# Changing a nanobody side chain by side chain against a Crp-type helix-turn-helix protein

The surface this nanobody covers runs from the side of a helix, across short strands and their neighbouring loops, to the target's C-terminal tail. The target is an HTH Crp-type domain-containing protein from Eubacteriales, and the sequence shown may be just one domain of it. Nobody has measured binding here: every structure and outcome is a computer prediction.

Target sequence: MLTHKIEHMAQKNTRDKLLSYLSMEAEKSGSAEFRIPFNRQQLADYLSVDRSAMSRELSHMKEEGILEYQRNRFRLISPRISS

Starting nanobody: QVQLQESGGGLVQAGGSLRLSCAASGRTDSINFMGWFRQAPGTEREFVAAINVIFGITYYADSVKGRFTISIDKAKNTVYLQMNSLKPEDTAVYYCAAITRGNRDGEFEYWGQGTQVTVSS

A model of the two together, with the target as the first chain:
Amino acid sequence: MLTHKIEHMAQKNTRDKLLSYLSMEAEKSGSAEFRIPFNRQQLADYLSVDRSAMSRELSHMKEEGILEYQRNRFRLISPRISS
Amino acid sequence: QVQLQESGGGLVQAGGSLRLSCAASGRTDSINFMGWFRQAPGTEREFVAAINVIFGITYYADSVKGRFTISIDKAKNTVYLQMNSLKPEDTAVYYCAAITRGNRDGEFEYWGQGTQVTVSS
């Protein structure tokens, strides 16, 4: 029971940690497209998450249409604001 | 499908404030962005403000920065536009709009019917 609960908490945290981190980087860069200073293993270590779980969550976020990525480049999907 | 209903428009004196609301219904869990556009007679519809409902990032037209604030109540699926320091040039029909999951080009797909805002001098 305790081991199962810890596993659930870790899975629940991965998305939140990614969202918080990527939001911070977008704000810092002043752009919805930015680079991070980590490869996937380094990012997973920095966020204290499982690398495989993190990669799956990034894939889910991409499928949901909220971001794109390639290597260490990320793009948060932005609205077209041409008036 | 997503449906959008604006409210809160009206007549206000220059320098005044008004808050617009936009309630979303239908497949609201698919919404990634909500925003506001406006159109005055004889002009093209122009962007006012938007919010990324996932990341909380806000976007503003230069003409409204510092005066207007967009916010969202996720529990009610409702976005708000707080309009302060209103000017006669803010007079327009204000439209709520939304972008749903999977839309990668950033075009607003769903639109409300609009609510009139009139700012008298």
């Amino acid at each position: 029971m305790l081991t199962h609960k810890i596993e659930h908490m870790a899975q629940k945290n991965t998305r939140d940690k990614l969202l918080s981190y990527l939001s911070m980087e977008a704000e810092k860069s002043g752009s919805a497209e930015f680079r991070i200073p980590f490869n996937r293993q380094q990012l997973a270590d920095y966020l204290s998450v499982d690398r495989s779980a993190m990669s799956r969550e990034l894939s889910h976020m991409k499928e949901e249409g909220i971001l794109e990525y390639q290597r260490n480049r990320f793009r948060l999907i932005s609205p077209r604001i041409s008036s | 499908q997503v449906q959008l209903q604006e409210s809160g428009g009206g007549l206000v004196q220059a320098g005044g404030s008004l808050r617009l609301s936009c309630a979303a219904s239908g497949r609201t869990d698919s919404i990634n962005f909500m925003g506001w556009f406006r159109q005055a007679p004889g002009t093209e519809r122009e962007f006012v403000a938007a919010i990324n409902v996932i990341f909380g990032i806000t976007y503003y037209a230069d003409s409204v920065k510092g005066r207007f604030t967009i916010s969202i109540d996720k529990a009610k699926n409702t976005v708000y536009l707080q309009m302060n320091s209103l000017k006669p040039e803010d007079t327009a029909v204000y439209y709520c709009a939304a972008i749903t999951r999977g839309n990668r080009d950033g075009e607003f797909e769903y639109w409300g019917q609009g609510t009139q805002v009139t700012v008298s001098s």

Residues are numbered sequentially along each chain, without an antibody numbering scheme. The nanobody starts with all three binding loops, CDR1 to CDR3, touching the target, while its framework residue Phe47 rests on the target's Ile81. Each trial is compared with the parent sequence, meaning the best design so far.

## Trial 1: Positions 105 and 106

Changing aspartate 105 to arginine and glycine 106 to proline, both in CDR3, is predicted to be neutral. Pro106 keeps a backbone hydrogen bond with the target's Arg80 and adds contact with Ile77 and Pro79. However, Arg105 brings a positive charge close to Arg80, and the binder's Arg104 loses its bonds to the target's Lys62 backbone and Glu68. Gains and losses may cancel, and the parent sequence stays.

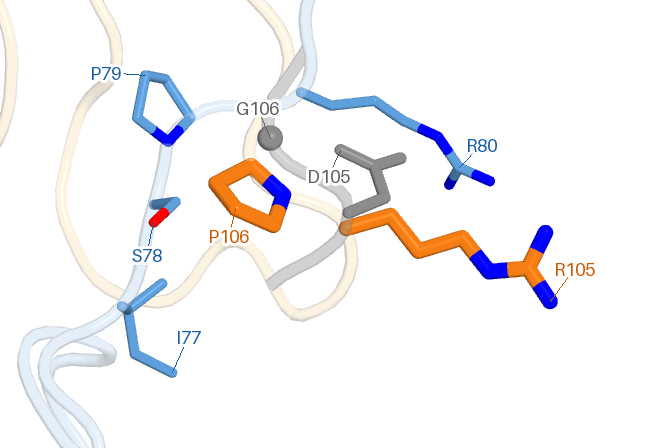
Aspartate 105 to arginine and glycine 106 to proline near Ile77 to Arg80, with the old binder laid onto the new pose, old side chains gray, new ones orange and target residues blue. Throughout, dashed lines are the polar contacts of just the one model drawn; the text counts only contacts that most of the models share.

## Trial 2: Positions 54 and 101

With isoleucine 54 to glutamine in CDR2 and arginine 101 to tryptophan in CDR3, predicted affinity falls. In the parent sequence, Ile54 lies against the target's Leu19 and Ile66, and Arg101 against Glu64. The variant has no reliable placement on the target. A polar amide may suit that oily patch poorly, but the tryptophan could also be responsible. Neither change is kept.

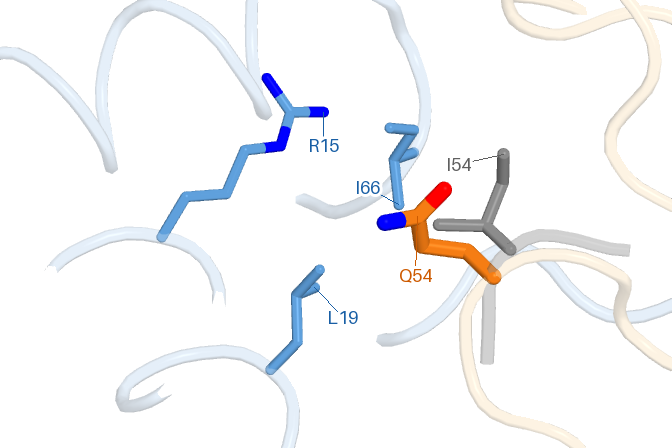
Isoleucine 54 to glutamine, with the target's Arg15, Leu19 and Ile66.

## Trial 3: Position 59

Tyrosine 59 to aspartate, in CDR2, leaves predicted affinity about level. The tyrosine rests on the target's Pro79, whereas aspartate only grazes Ser78, Arg80 and Ile81.

Other contacts shift, perhaps compensating. The binder's Ala50 reaches Pro79, Asn52 bonds to the Ile77 backbone and Phe55 meets Leu22, while Ile99 leaves Pro79 and Gly106 loses its bond with Arg80. The parent sequence retains tyrosine.

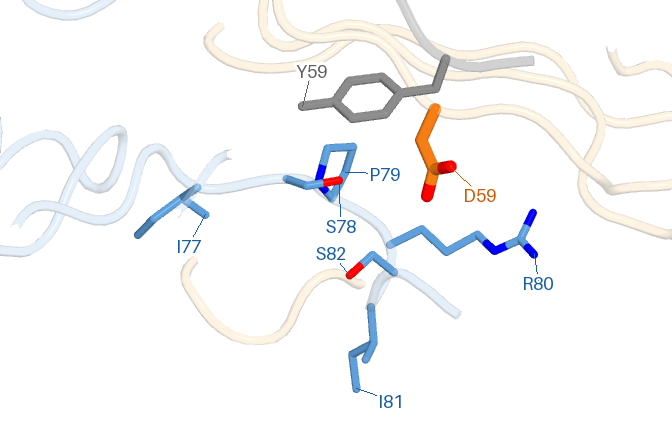
Tyrosine 59 to aspartate beside target residues Ile77 to Ser82.

## Trial 4: Positions 33 and 101

Phenylalanine 33 to glutamate in CDR1, together with arginine 101 to isoleucine, is predicted to be deleterious. Phe33 normally covers the target's Ile77, Ser78 and Pro79, and the variant's position becomes uncertain. Burying a charge on this largely nonpolar stretch is probably costly, though its effect cannot be separated from replacing the arginine beside the target's Glu64. Both changes are dropped.

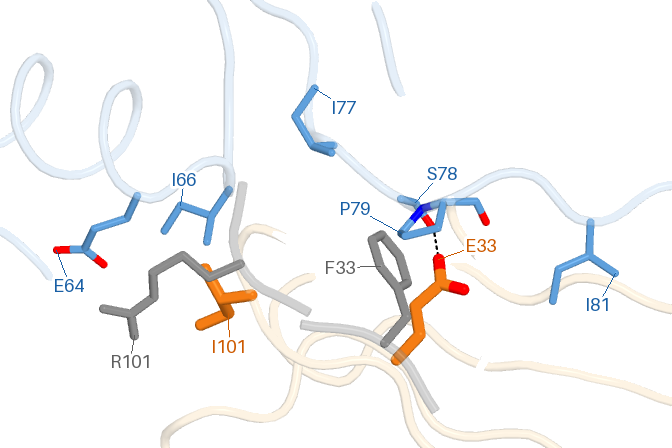
Phenylalanine 33 to glutamate and arginine 101 to isoleucine, with the target's Glu64, Ile66, Ile77, Pro79 and Ile81.

## Trial 5: Position 32

Predicted affinity hardly moves when asparagine 32, in CDR1, goes to tyrosine. Asparagine touches the target's Ile66. Tyrosine touches both Ile66 and Ile77 and hydrogen bonds to their backbones, and the binder's Arg101 gains a salt bridge with Glu64. These extra contacts do not explain the flat result, and the parent sequence is unchanged.

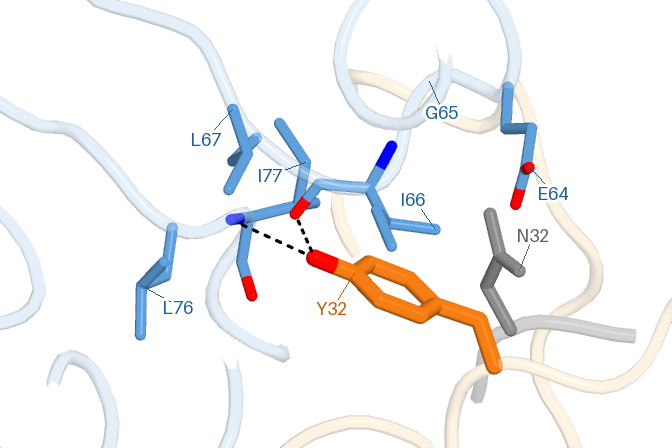
Asparagine 32 to tyrosine among the target's Glu64 to Leu67, Leu76 and Ile77.

## Trial 6: Position 99

Isoleucine 99 to phenylalanine, in CDR3, makes predicted affinity rise sharply. Isoleucine reaches only the target's Pro79, but phenylalanine spans Ile77, Ser78 and Pro79. Aromatic rings stack well on proline, and the broader side chain probably covers this stretch more completely.

Elsewhere, the binder's Phe55 gains the target's Met61, and Ile57 gains Ser23 and Glu27. Tyr59 leaves Pro79, and Arg104 gives up its bonds to Lys62 and Glu68. Phe99 joins the parent sequence.

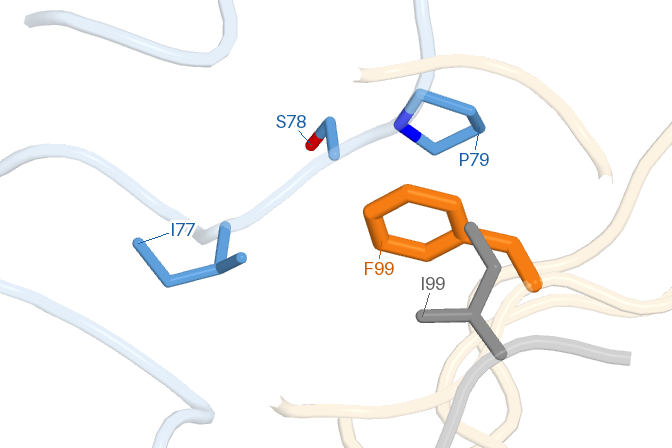
Isoleucine 99 to phenylalanine against the target's Ile77, Ser78 and Pro79.

## Trial 7: Positions 55 and 59

Phenylalanine 55 to tyrosine plus tyrosine 59 to tryptophan, both in CDR2, is predicted to be strongly deleterious. In the current parent sequence, Phe55 nestles among the target's Leu19, Leu22, Met61, Leu67 and Leu76, with its backbone bonded to Ser23, and Tyr59 lies on Ile81.

No dependable complex emerges for the variant. The nonpolar pocket may have no partner for a hydroxyl, or tryptophan may be too bulky at 59. The pair is discarded.

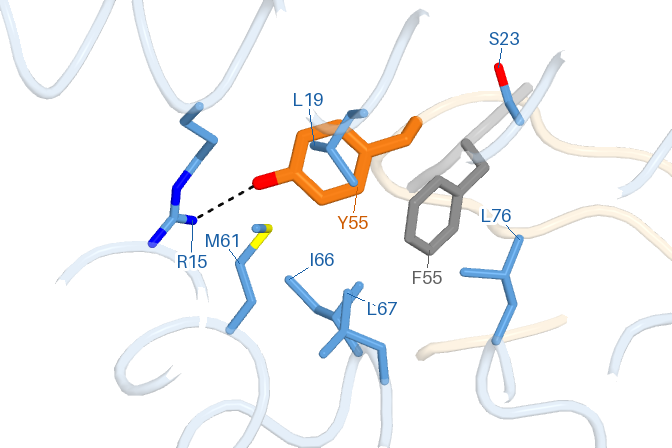
Phenylalanine 55 to tyrosine, with the target's Leu19, Ser23, Met61, Ile66, Leu67 and Leu76.

## Trial 8: Positions 99 and 106

Predicted affinity falls steeply with phenylalanine 99 to glutamate and glycine 106 to asparagine. Phe99 covers the target's Ile77 to Pro79, and Gly106 pairs backbones with Arg80, but the variant cannot be placed with confidence. Trading a ring for a charge beside Pro79 is a plausible cause, although asparagine may contribute. The parent sequence stands.

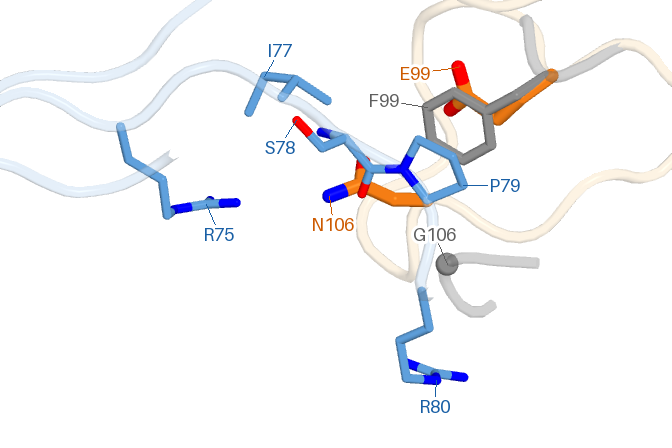
Phenylalanine 99 to glutamate and glycine 106 to asparagine, laid onto the parent pose near the target's Arg75 and Ile77 to Arg80.

## Trial 9: Position 59

For tyrosine 59 to glutamate, predicted affinity falls a long way. The ring that lies on the target's Ile81 is gone, and the binding arrangement is left in doubt. Aspartate was tolerated here in trial 3, so this is no simple ban on acids. Tyr59 may matter more since Phe99 arrived and the contacts shifted, or the longer glutamate may fit less well. Tyrosine stays.

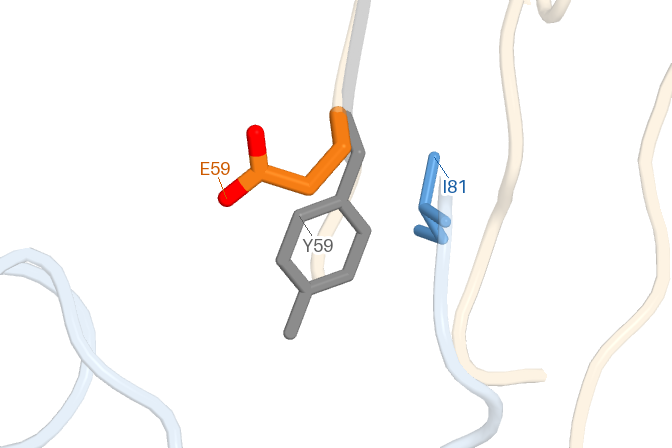
Tyrosine 59 to glutamate, laid onto the parent pose beside the target's Ile81.

## Trial 10: Position 106

Glycine 106 to tyrosine is predicted to be beneficial. Both residues make the same backbone hydrogen bond with the target's Arg80, and the ring adds no steady contact, so the contacts leave the gain unexplained. Replacing flexible glycine might help steady CDR3. Tyr106 is carried forward.

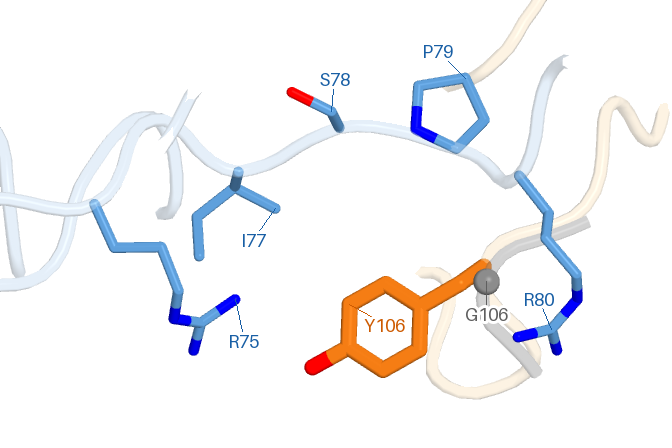
Glycine 106 to tyrosine alongside the target's Arg75 and Ile77 to Arg80.

## Trial 11: Positions 56 and 101

When glycine 56 goes to lysine in CDR2 and arginine 101 to leucine in CDR3, predicted affinity rises substantially. Position 56 makes no lasting target contact either way. At 101, a salt bridge with the target's Glu64 gives way to nonpolar contact with Ile66.

The binder's Asn32 moves its hydrogen bond from the Gly65 backbone to that of Ile77, Ile54 gains Leu19, and Phe55 exchanges Met61 for Ile66. Tighter packing around the target's Ile66 may be worth more than the salt bridge, but neither change is tested alone. Both enter the parent sequence.

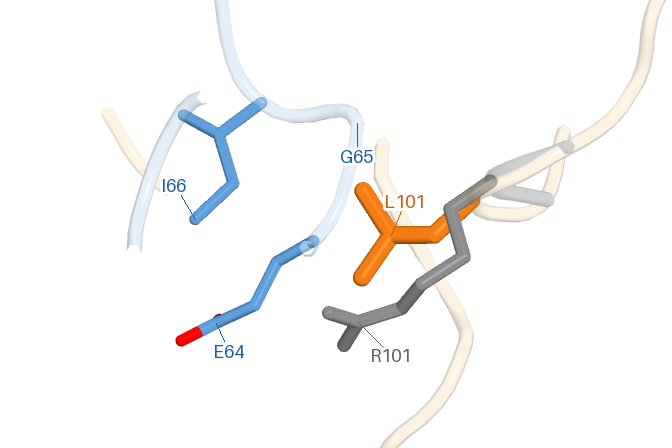
Arginine 101 to leucine near the target's Glu64, Gly65 and Ile66.

## Trial 12: Positions 33 and 106

The pairing of phenylalanine 33 to leucine and tyrosine 106 to asparagine is predicted to be highly deleterious. In the parent sequence, Phe33 lies on the target's Ser78 and Pro79, and Tyr106 now touches Ile77 as well as bonding to Arg80. Without these two rings, no trustworthy pose is found. Either loss could be the cause, and both rings are retained.

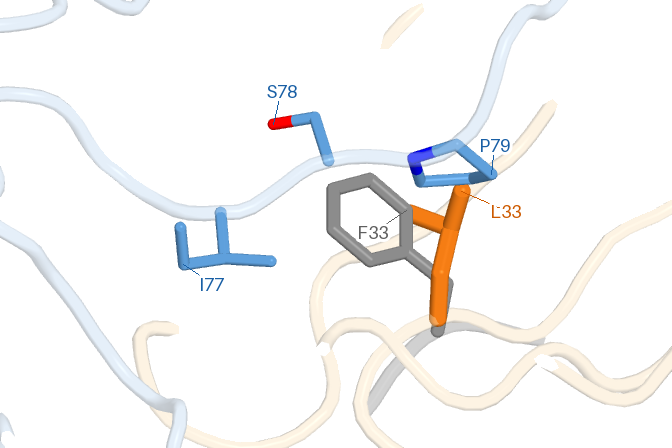
Phenylalanine 33 to leucine, laid onto the parent pose by the target's Ile77, Ser78 and Pro79.

## Trial 13: Position 106

Tyrosine 106 to aspartate alone causes a large fall in predicted affinity. The target's Arg80 might look like a partner for an acid, but the parent's bond to it runs between backbones, while the tyrosine touches Ile77. The variant's placement is unresolved. Since uncharged glycine also supported a modelled complex, the trouble may be the added charge as well as the missing ring. The change is rejected.

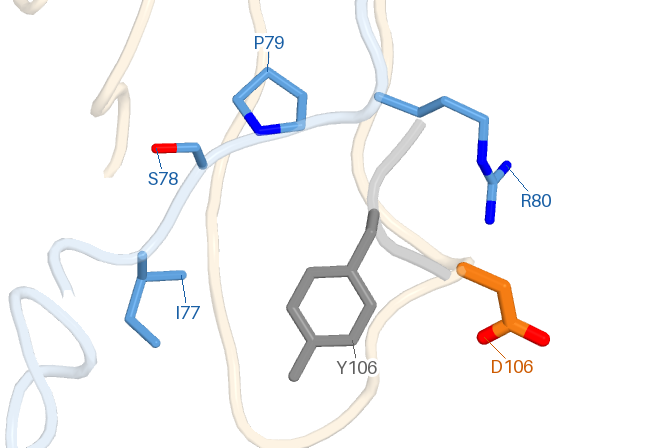
Tyrosine 106 to aspartate, laid onto the parent pose next to the target's Ile77 to Arg80.

## Trial 14: Position 55

Predicted affinity falls markedly on changing phenylalanine 55 to leucine. Leucine keeps contact with the target's Leu19, Leu22, Ser23 and Leu76, along with the backbone bond to Ser23, but no longer reaches Ile66. The binder's Leu101 picks up Gly65. Being hydrophobic is apparently not enough, and the pocket probably needs the ring's size and shape to fill it. Phe55 remains.

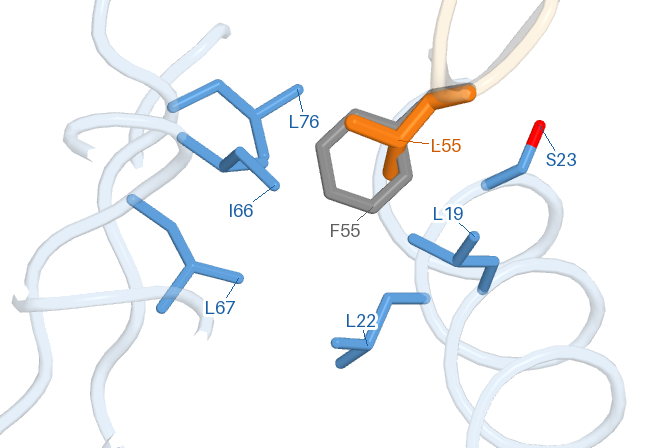
Phenylalanine 55 to leucine among the target's Leu19, Leu22, Ser23, Ile66, Leu67 and Leu76.

## Trial 15: Position 101

Leucine 101 to histidine is predicted to be deleterious. The more polar histidine lies against the target's Glu64, as the original arginine did, and gives up leucine's contact with Ile66. This supports the idea that covering Ile66 is the more useful role here. The parent sequence keeps leucine.

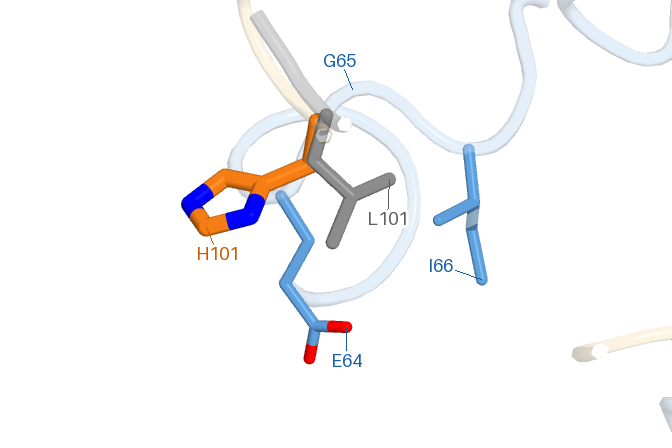
Leucine 101 to histidine, with the target's Glu64, Gly65 and Ile66.

## Trial 16: Position 99

With phenylalanine 99 to aspartate, predicted affinity falls heavily. Aspartate touches only the target's Pro79, losing Ile77 and Ser78. The binder's Asn32 also loses its bond to the Ile77 backbone, though Phe108 gains Ile81. The original isoleucine likewise reached only Pro79, suggesting that broad coverage matters, with charge a possible further penalty. Phe99 is kept.

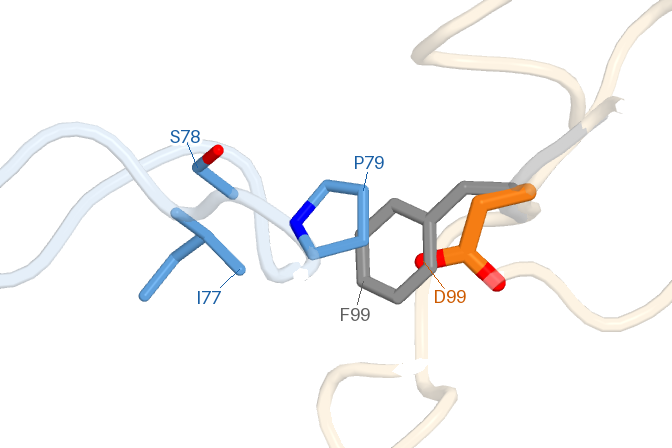
Phenylalanine 99 to aspartate facing the target's Ile77, Ser78 and Pro79.

## Trial 17: Positions 106 and 107

Tyrosine 106 to phenylalanine with glutamate 107 to threonine, both in CDR3, is predicted to be neutral. Phe106 preserves the backbone bond with the target's Arg80 but loses contact with Ile77. Thr107 only brushes Pro79 and Arg80, giving up glutamate's salt bridge to Arg80. Unless the changes offset each other, neither the hydroxyl nor the salt bridge seems essential. The parent sequence stays as it is.

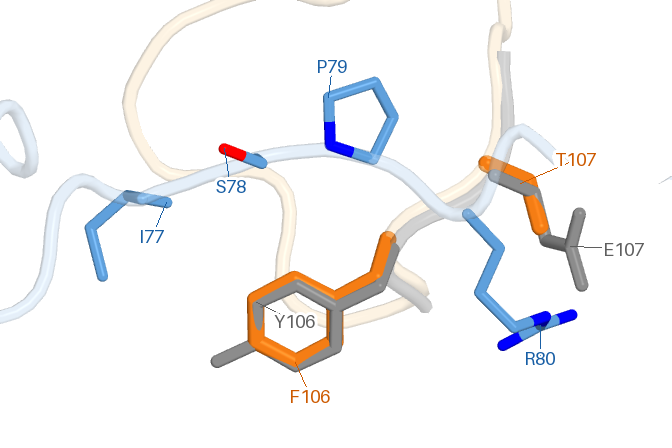
Tyrosine 106 to phenylalanine and glutamate 107 to threonine near the target's Ile77 to Arg80.

## The resulting design

The best design is the one from trial 11. It carries glycine 56 to lysine, isoleucine 99 to phenylalanine, arginine 101 to leucine and glycine 106 to tyrosine. Its interface is modelled with confidence, and its predicted affinity is far above that of the starting nanobody.

Final nanobody: QVQLQESGGGLVQAGGSLRLSCAASGRTDSINFMGWFRQAPGTEREFVAAINVIFKITYYADSVKGRFTISIDKAKNTVYLQMNSLKPEDTAVYYCAAFTLGNRDYEFEYWGQGTQVTVSS

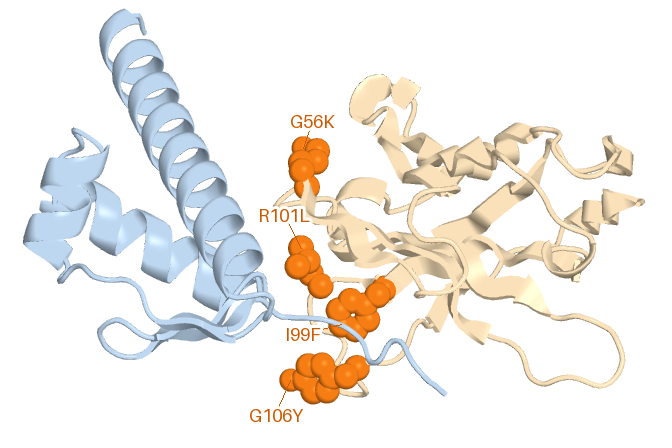
The whole final complex, with the target pale blue, the binder pale orange and side chains that differ from the start as orange spheres.

## What this target wants from a binder

The predictions favor covering two largely nonpolar areas. One is the pocket formed by the target's Leu19, Leu22, Ile66 and Leu76. It prefers phenylalanine to leucine at binder position 55, with Ile54 alongside. At 101, leucine resting on the target's Ile66 is favored over histidine turned toward Glu64.

The other is the target's tail from Ile77 to Ile81, where the predictions favor aromatic rings. The evidence is clearest for the binder's Phe99, followed by a ring at 106, where the backbone bonds to the target's Arg80. Phe33, Phe47, Tyr59 and Phe108 complete that cover, though their rings are less firmly tested or untested.

The predictions argue against acids at binder positions 99 and 106, glutamate at 59 once Phe99 is present, and probably a charge at 33. Salt bridges to the target's Glu64, Glu68 and Arg80 each disappear in some variant with no net predicted loss, so they look less worth protecting than close nonpolar packing.